# Side-chain swaps in a nanobody against a CARDB domain-containing protein

The target was a CARDB domain-containing protein from Thermaceae.

Target sequence: MRILHVCTGVMLMATSGLALQSPYHLKVLSWSCQLSPRDAWVRGTVRNIGDRPLQDVRASARVLGRGLRVATNSAPIRARILRPGETASFSVRVPTYFDSKRRCELGFRNPALIQIASLIPDPR

Starting nanobody, numbered sequentially along the chain: EVQLVESGGGLVQPGRSLTLSCAASGFTIDDYFMGWYRQAPGKQRELVAAINGGATVYADSVKGRFTISRDNAKNSIYLQMNSLRPEDTALYYCAALHVLTPKQYWGQGTQVTVSS

Structure prediction before any mutation:
């Protein structure tokens, strides 16, 4: 197999050279974390602010407790394909084994589970 | 020191089963997507299965045949591979992808070969 295209992604390079674009592909419009004794519910809405469709995006959540305790979980957002400008909701239940919960954190993953750069405001 | 150590690969006939194991040390797996990726000759590395919290993710090509599991007490994950096919032949990697940061750890890989 020949690998001829290391630096020849010229179409993308040419278009990106003309525009000041955000490095972020996702923007969370709002989200909340509902804490209870046995779990946390992380819910919100997210918009594709990039220029390409995103398939099978997952929301991931982390609940931080006292003493560096953490619990995590993830779930797909409520769209199989999220096109530029489109919005989808997400809901992630994070089962926890601790009741001294301090905060929730949010992120997004592509189908290979690689992090997607996202603008995430503080939760409501 | 962080390490991921895979085991359980080998040569098997089509239709048979294998179990892959990955033991993690130097970190606890709670904060990571723990998963299996594979790379066949001439192909790009692809996600096979991953687990985080109570959630599992599978590639379409392995759904119903492969099962990922986690044992927190042993800080380990497993991949049960049933009904193996020649197209499952690949180098299988254990990986830990942090749930919020770009941090990643990768094992050295274990070879699975499915051939008559």
């Amino acid at each position: 197999m020949r690998i001829l295209h290391v630096c020849t992604g010229v179409m993308l390079m040419a278009t990106s050279g003309l525009a000041l674009q955000s490095p972020y592909h996702l923007k969370v419009l709002s989200w909340s974390c509902q804490l209870s004794p046995r779990d946390a519910w992380v819910r919100g809405t997210v918009r594709n602010i990039g220029d390409r469709p995103l398939q099978d995006v997952r929301a991931s959540a982390r609940v931080l407790g006292r003493g560096l305790r953490v619990a995590t979980n993830s779930a797909p957002i409520r769209a199989r394909i999220l096109r530029p400008g489109e919005t989808a909701s997400f809901s992630v239940r994070v089962p926890t084994y601790f009741d001294s919960k301090r905060r929730c954190e949010l992120g997004f993953r592509n189908p290979a589970l690689i992090q997607i750069a996202s603008l995430i405001p503080d939760p409501r | 020191e962080v390490q991921l150590v895979e085991s359980g690969g080998g040569l098997v006939q089509p239709g048979r089963s294998l179990t892959l194991s990955c033991a993690a040390s130097g970190f606890t797996i709670d904060d990571y997507f723990m998963g299996w990726y594979r790379q066949a000759p001439g192909k790009q590395r692809e996600l096979v299965a991953a687990i985080n919290g109570g959630a599992t993710v599978y590639a379409d090509s392995v759904k119903g045949r492969f099962t990922i599991s986690r044992d927190n007490a042993k800080n380990s994950i497993y991949l049960q591979m049933n009904s193996l096919r020649p197209e499952d032949t690949a180098l299988y990697y254990c990986a830990a992808l942090h749930v919020l940061t770009p941090k990643q750890y990768w094992g050295q890989g274990t070879q699975v070969t499915v051939s008559s």

Structures and binding effects alike were predicted from modelled interfaces, not measured.

## Aspartate 30 to isoleucine, alanine 55 to serine

These swaps were predicted to improve binding, and the variant became the working design. In CDR1, Ile30 kept the backbone hydrogen bond to target Thr72 and added a hydrophobic contact with target Val70. In CDR2, Ala55 had bonded to target Asn73 only through its backbone, whereas serine's hydroxyl reached both that residue and the backbone of target Ser74. Either gain may have outweighed binder Asp31's lost packing against target Arg62.

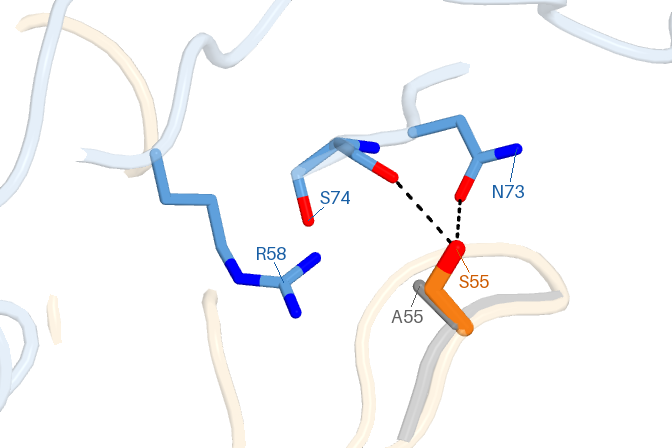
Alanine 55 to serine beside target Arg58, Asn73 and Ser74, with the old side chain gray, the new one orange and target residues blue. Dashes in these pictures mark polar contacts in a single prediction; the discussion ignores those that don't recur across predictions.

## Phenylalanine 33 to serine, asparagine 52 to alanine

This pair was predicted to impair binding severely and was dropped. Phe33 in CDR1 had lain against target Ser60, Ser74, Arg109 and Leu113, while Asn52 in CDR2 hydrogen-bonded to target Thr72. The variant could not be placed reliably, but shortening both side chains probably stripped away packing and polar contact together.

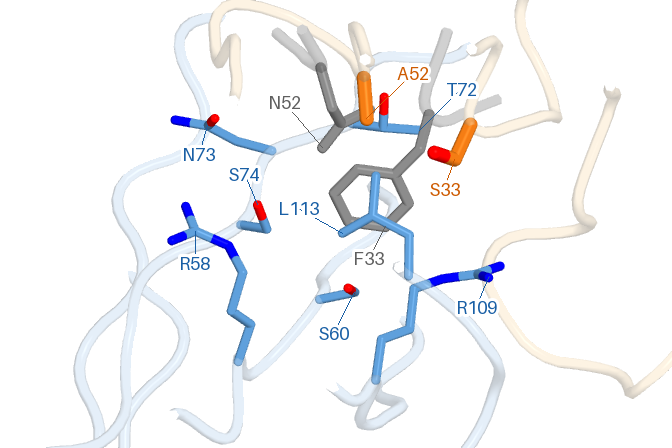
Phenylalanine 33 to serine and asparagine 52 to alanine, with target Ser60, Thr72, Ser74, Arg109 and Leu113.

## Leucine 100 to phenylalanine, glutamine 104 to threonine

Predicted binding was greatly impaired by these CDR3 swaps, so the working design stood. Leu100 had fitted against target Arg62, Glu105 and Leu106, whereas Gln104 only grazed target Ile114. No dependable pose emerged; a rigid ring may have been too large for the leucine's space.

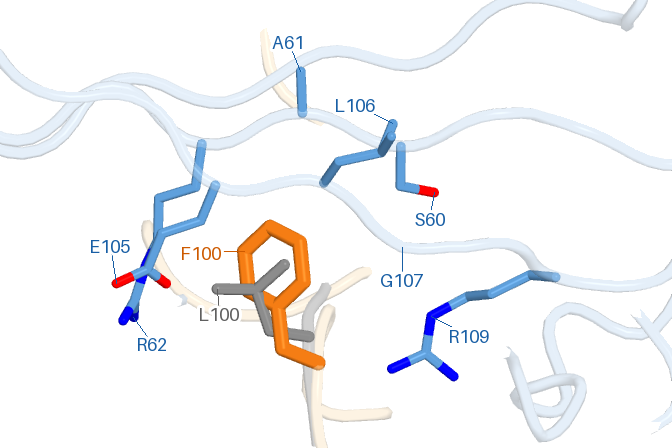
Leucine 100 to phenylalanine among target Arg62, Glu105 and Leu106.

## Aspartate 31 to glutamine, glutamine 104 to tryptophan

The swaps were predicted to impair binding sharply, and neither was kept. Asp31 in CDR1 had formed a salt bridge with target Arg62, which neutral glutamine could not reproduce. That loss, or tryptophan's bulk at the interface edge, could have been responsible, but the new contacts were too uncertain to read.

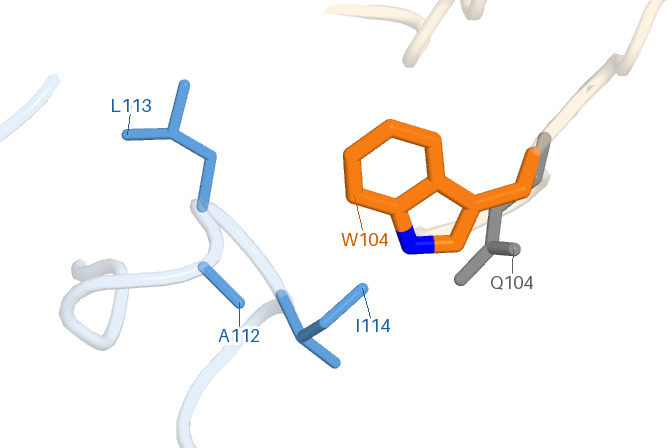
Glutamine 104 to tryptophan, laid onto the earlier design's pose near target Ala112, Leu113 and Ile114.

## Aspartate 31 to proline, threonine 101 to arginine

A large impairment of binding was predicted, and the variant was set aside. Pro31 gave up the salt bridge and merely brushed target Thr72. In CDR3, Thr101 had made little contact; arginine paired with target Glu105 but brought its positive charge close to target Arg62. Binder Ile30 and Gly54 also lost contacts, so the new salt bridge apparently could not cover the combined cost.

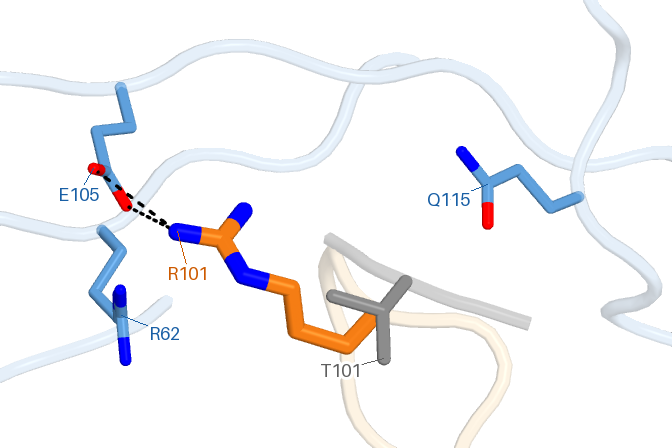
Threonine 101 to arginine, with target Arg62, Glu105 and Gln115.

## Glycine 54 to serine, threonine 101 to glutamate

Together these were predicted to improve binding, and both entered the working design. Ser54 in CDR2 retained glycine's backbone hydrogen bond to target Asn73 and added a side-chain bond to it, while binder Asn52 gained a bond to target Ser74. Glu101, like the threonine, scarcely reached target Gln115. The contacts suggested a richer CDR2 network as the cause, although neither swap was tested alone.

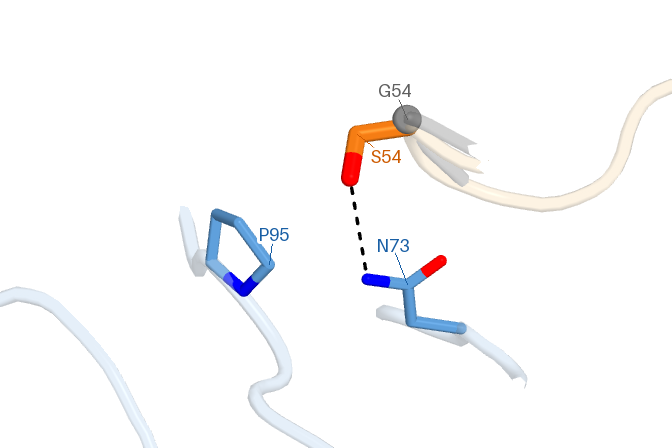
Glycine 54 to serine beside target Asn73 and Pro95.

## Isoleucine 30 to glutamine, serine 55 to glutamine

The glutamines were predicted to impair binding heavily and were discarded. Ile30 had bonded through its backbone to target Thr72, and Ser55 had engaged target Asn73 and Ser74. A longer side chain at 55 might have overshot those partners, though there was no trustworthy pose to check.

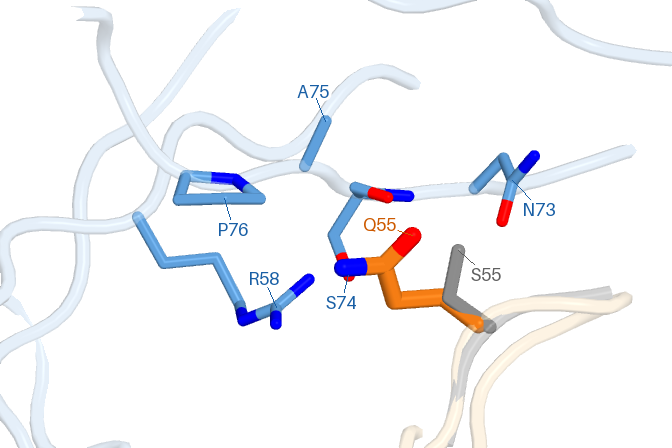
Serine 55 to glutamine, superposed on the earlier design's pose near target Arg58, Asn73 and Ser74.

## Asparagine 52 to threonine, serine 54 to methionine

Modelled binding was strongly impaired, leaving the working design unchanged. Thr52 still bonded to target Ser74 and picked up target Leu113, but lacked asparagine's bond to target Thr72. Met54 traded the hydroxyl bond to target Asn73 for packing against target Pro95. Binder Leu97 gained a contact, while binder Ile30, Phe33 and Val99 lost some of theirs. Added hydrophobic contact seemed a poor substitute for the polar network.

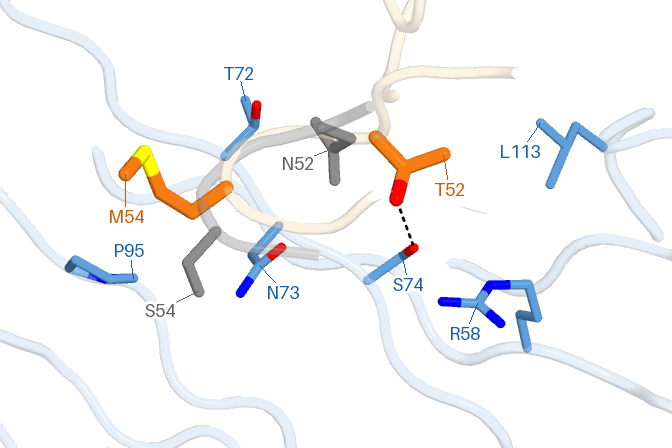
Asparagine 52 to threonine and serine 54 to methionine, with target Thr72, Asn73, Ser74, Pro95 and Leu113.

## Phenylalanine 33 to arginine, serine 55 to glycine

This combination was predicted to impair binding greatly and went no further. The Phe33 ring had touched target Arg58 and Arg109, so arginine there risked charge repulsion, and glycine removed the hydroxyl that bonded to target Asn73. Both explanations remained inferences, because the variant's position was unresolved.

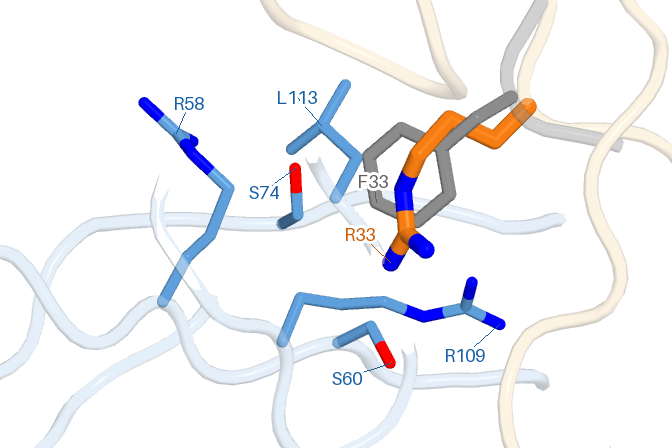
Phenylalanine 33 to arginine, laid onto the earlier design's pose among target Arg58, Arg109 and Leu113.

## Valine 57 to histidine, valine 99 to isoleucine

The prediction was for badly impaired binding, and both valines stayed. Val57 in CDR2 had rested against target Arg58, which histidine hardly reached. In CDR3, Ile99 kept valine's contact with target Thr72 and its backbone bond to target Arg109, but packed against target Ser60 instead of Arg62. These modest shifts did not explain so large an effect.

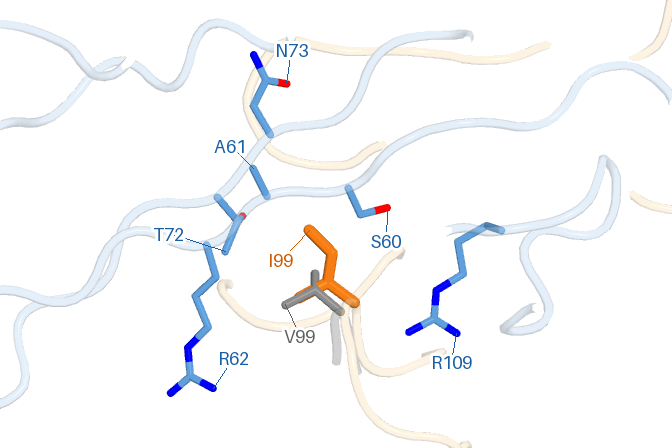
Valine 99 to isoleucine, with target Ser60, Arg62, Thr72 and Arg109.

## Isoleucine 30 to valine, asparagine 52 to aspartate

These swaps were predicted to impair binding severely and were not retained. Valine only trimmed the side chain at 30, but aspartate put a charge in place of the amide that had bonded to target Thr72 and Ser74. Losing a hydrogen-bond donor was a plausible cause, with no reliable model to confirm it.

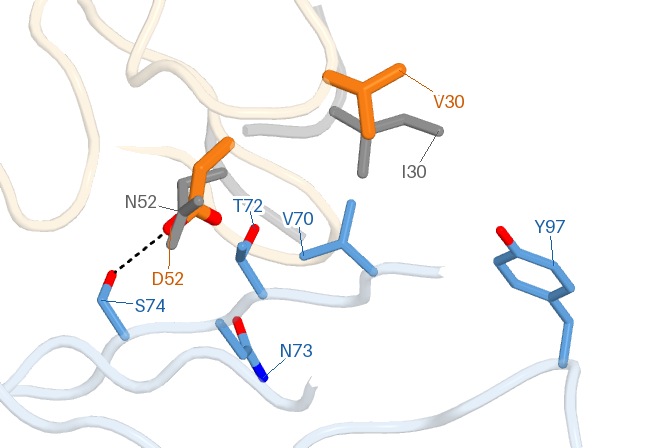
Asparagine 52 to aspartate and isoleucine 30 to valine near target Val70, Thr72, Asn73 and Ser74.

## Phenylalanine 33 to tyrosine, serine 55 to aspartate

Binding was predicted to improve, and this variant became the working design. Tyr33 preserved the ring's packing against target Ser74, Arg109 and Leu113, let go of target Arg58 and Ser60, and added a hydrogen bond to target Ser74. Asp55 exchanged serine's hydrogen bonds for a salt bridge with target Arg58.

Elsewhere, binder Glu101 gained a backbone bond to target Gln115, framework Tyr37 lost its bond to target Ala112, and binder Val99 lost contact with target Arg62 and Arg109. The gains presumably outweighed these losses, but the swaps' contributions could not be separated.

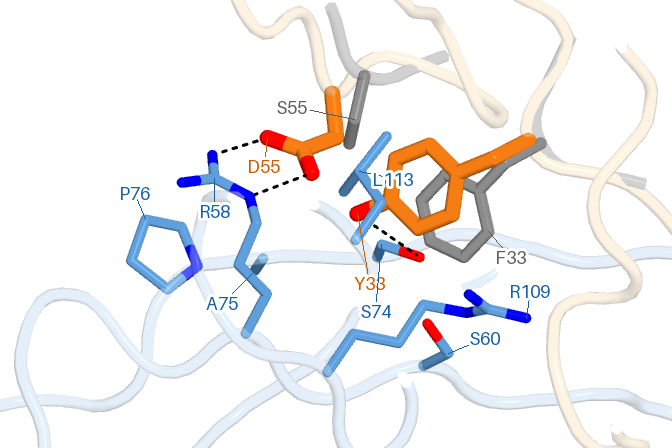
Phenylalanine 33 to tyrosine and serine 55 to aspartate, with target Arg58, Ser74, Arg109 and Leu113.

## Serine 54 to threonine, glutamate 101 to tyrosine

Predicted binding was essentially unchanged, so the working design was kept. Thr54 bonded to target Asn73 just as serine had. Tyr101 replaced the backbone bond to target Gln115 with a side-chain bond to target Glu105, and binder Tyr37 regained target Ala112. It looked like an even exchange.

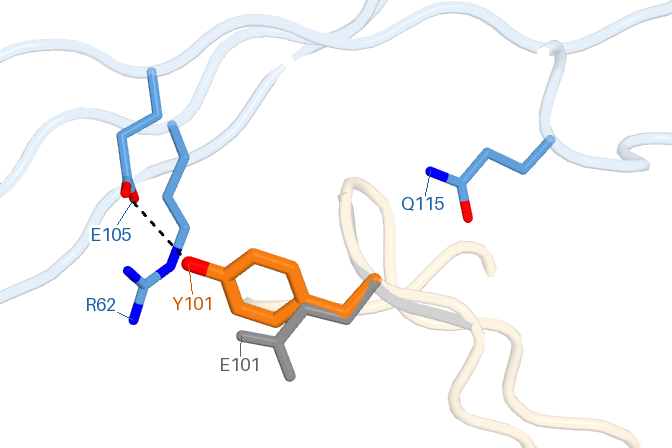
Glutamate 101 to tyrosine beside target Arg62, Glu105 and Gln115.

## Aspartate 55 to glycine, leucine 100 to phenylalanine

This pair was predicted to impair binding sharply and was rejected. Glycine could not keep the salt bridge to target Arg58, and phenylalanine may have crowded the leucine's site against target Arg62, Glu105 and Leu106. The pose was uncertain, and either swap could have been at fault.

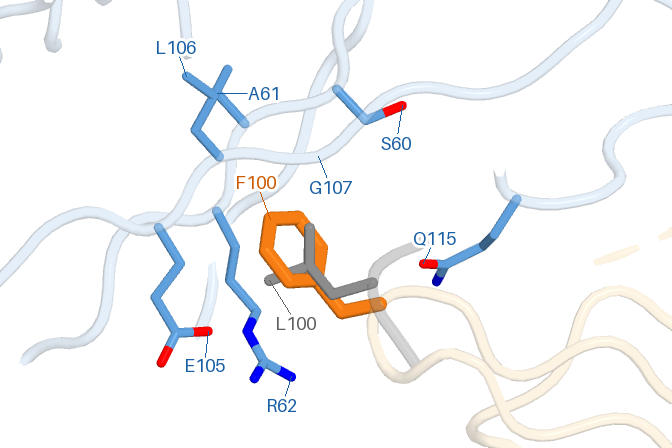
Leucine 100 to phenylalanine, with target Arg62, Glu105, Leu106 and Gln115.

## Glycine 53 to glutamine, glutamate 101 to glutamine

Here the computed binding was greatly impaired, and neither swap was carried forward. Gly53 in CDR2 had just skimmed target Thr72 and Asn73, while Glu101 had held target Gln115 through its backbone, as glutamine could in principle do. No convincing pose was found, but position 53 may have lacked room for a long side chain or needed glycine's flexibility.

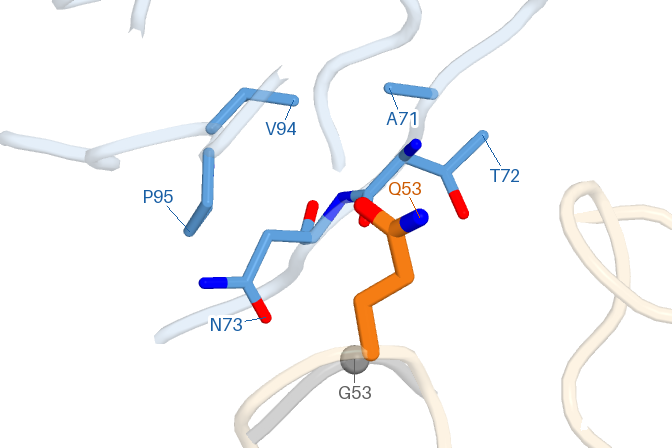
Glycine 53 to glutamine, superposed on the earlier design's pose near target Thr72, Asn73 and Pro95.

## Valine 99 to leucine, leucine 100 to tyrosine

Enlarging these CDR3 neighbours was predicted to impair binding heavily, so the working design stood. Val99 had rested on target Thr72, and Leu100 against target Arg62, Glu105 and Leu106. The new contacts could not be assigned, but a tight fit would agree with the earlier losses involving Ile99 and Phe100.

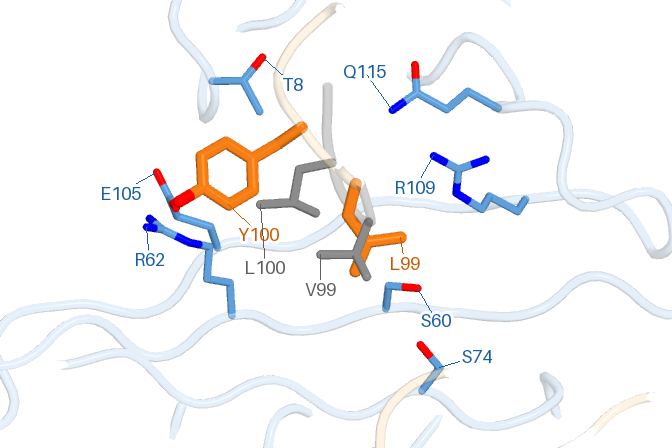
Leucine 100 to tyrosine and valine 99 to leucine, laid onto the earlier design's pose near target Ser60, Arg62 and Glu105.

## Asparagine 52 to alanine, lysine 103 to aspartate

A severe impairment of binding was predicted, and the variant was dropped. Ala52 lost asparagine's hydrogen bonds to target Thr72 and Ser74, and binder Ile30 and Glu101 also lost contacts, although binder Tyr33 and Tyr37 gained bonds. Position 103 in CDR3 had no consistent target contact before or after. That pointed toward the missing amide, without excluding an indirect effect of the charge reversal.

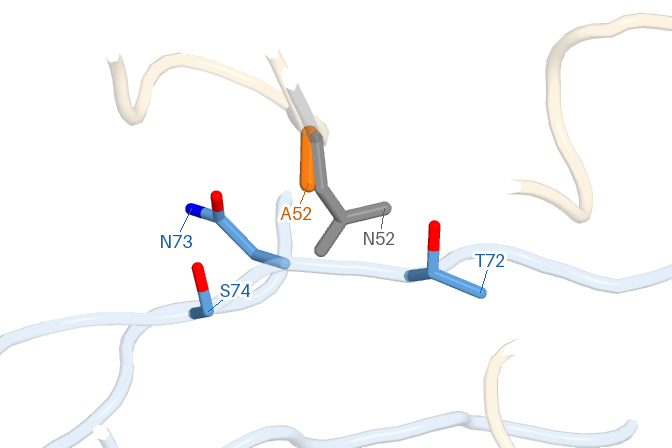
Asparagine 52 to alanine beside target Thr72, Asn73 and Ser74.

## Aspartate 55 to glycine, glutamate 101 to threonine

These swaps were predicted to impair binding greatly and were not adopted. The variant could not be positioned with confidence, leaving the fate of Glu101's backbone bond to target Gln115 unknown. Since earlier working designs had carried Thr101, the likelier cause was glycine, which removed the charge facing target Arg58 and may have loosened CDR2.

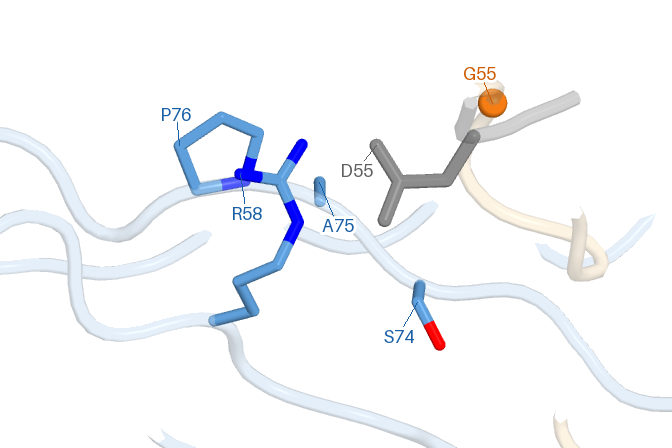
Aspartate 55 to glycine, superposed on the earlier design's pose near target Arg58 and Ser74.

## The resulting design

The best design overall combined aspartate 30 to isoleucine, phenylalanine 33 to tyrosine, glycine 54 to serine, alanine 55 to aspartate (by way of serine) and threonine 101 to glutamate. It was predicted to bind far better than the start, with a confidently modelled interface.

Final sequence: EVQLVESGGGLVQPGRSLTLSCAASGFTIIDYYMGWYRQAPGKQRELVAAINGSDTVYADSVKGRFTISRDNAKNSIYLQMNSLRPEDTALYYCAALHVLEPKQYWGQGTQVTVSS

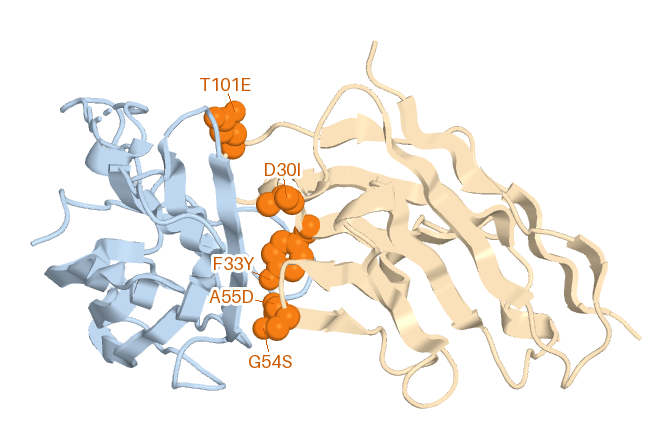
The whole final complex, with the target pale blue, the binder pale orange and side chains that differ from the start as orange spheres.

## What this target wants from a binder

The predictions favored short polar side chains in CDR2 along the target strand from Thr72 to Ser74: asparagine at binder position 52 and serine or threonine at 54, with glycine between them. They also favored aspartates at binder positions 31 and 55, facing target Arg62 and Arg58 respectively, though serine served at 55 too.

The preferred packing came from an aromatic ring at binder position 33 against target Arg109 and Leu113, isoleucine at 30 against target Val70, valines at 57 and 99, and leucine at 100 against target Arg62, Glu105 and Leu106. Binder position 101 appeared more permissive, accommodating glutamate or tyrosine.

The predictions argued against replacing the binder's Asn52 or Asp31, removing the ring at 33, putting glycine or glutamine at 55, enlarging 53, 57, 99 or 100, and bringing positive charge near the target's arginines. Because every swap came paired with another, these single-position preferences remained inferences, firmest where several variants agreed.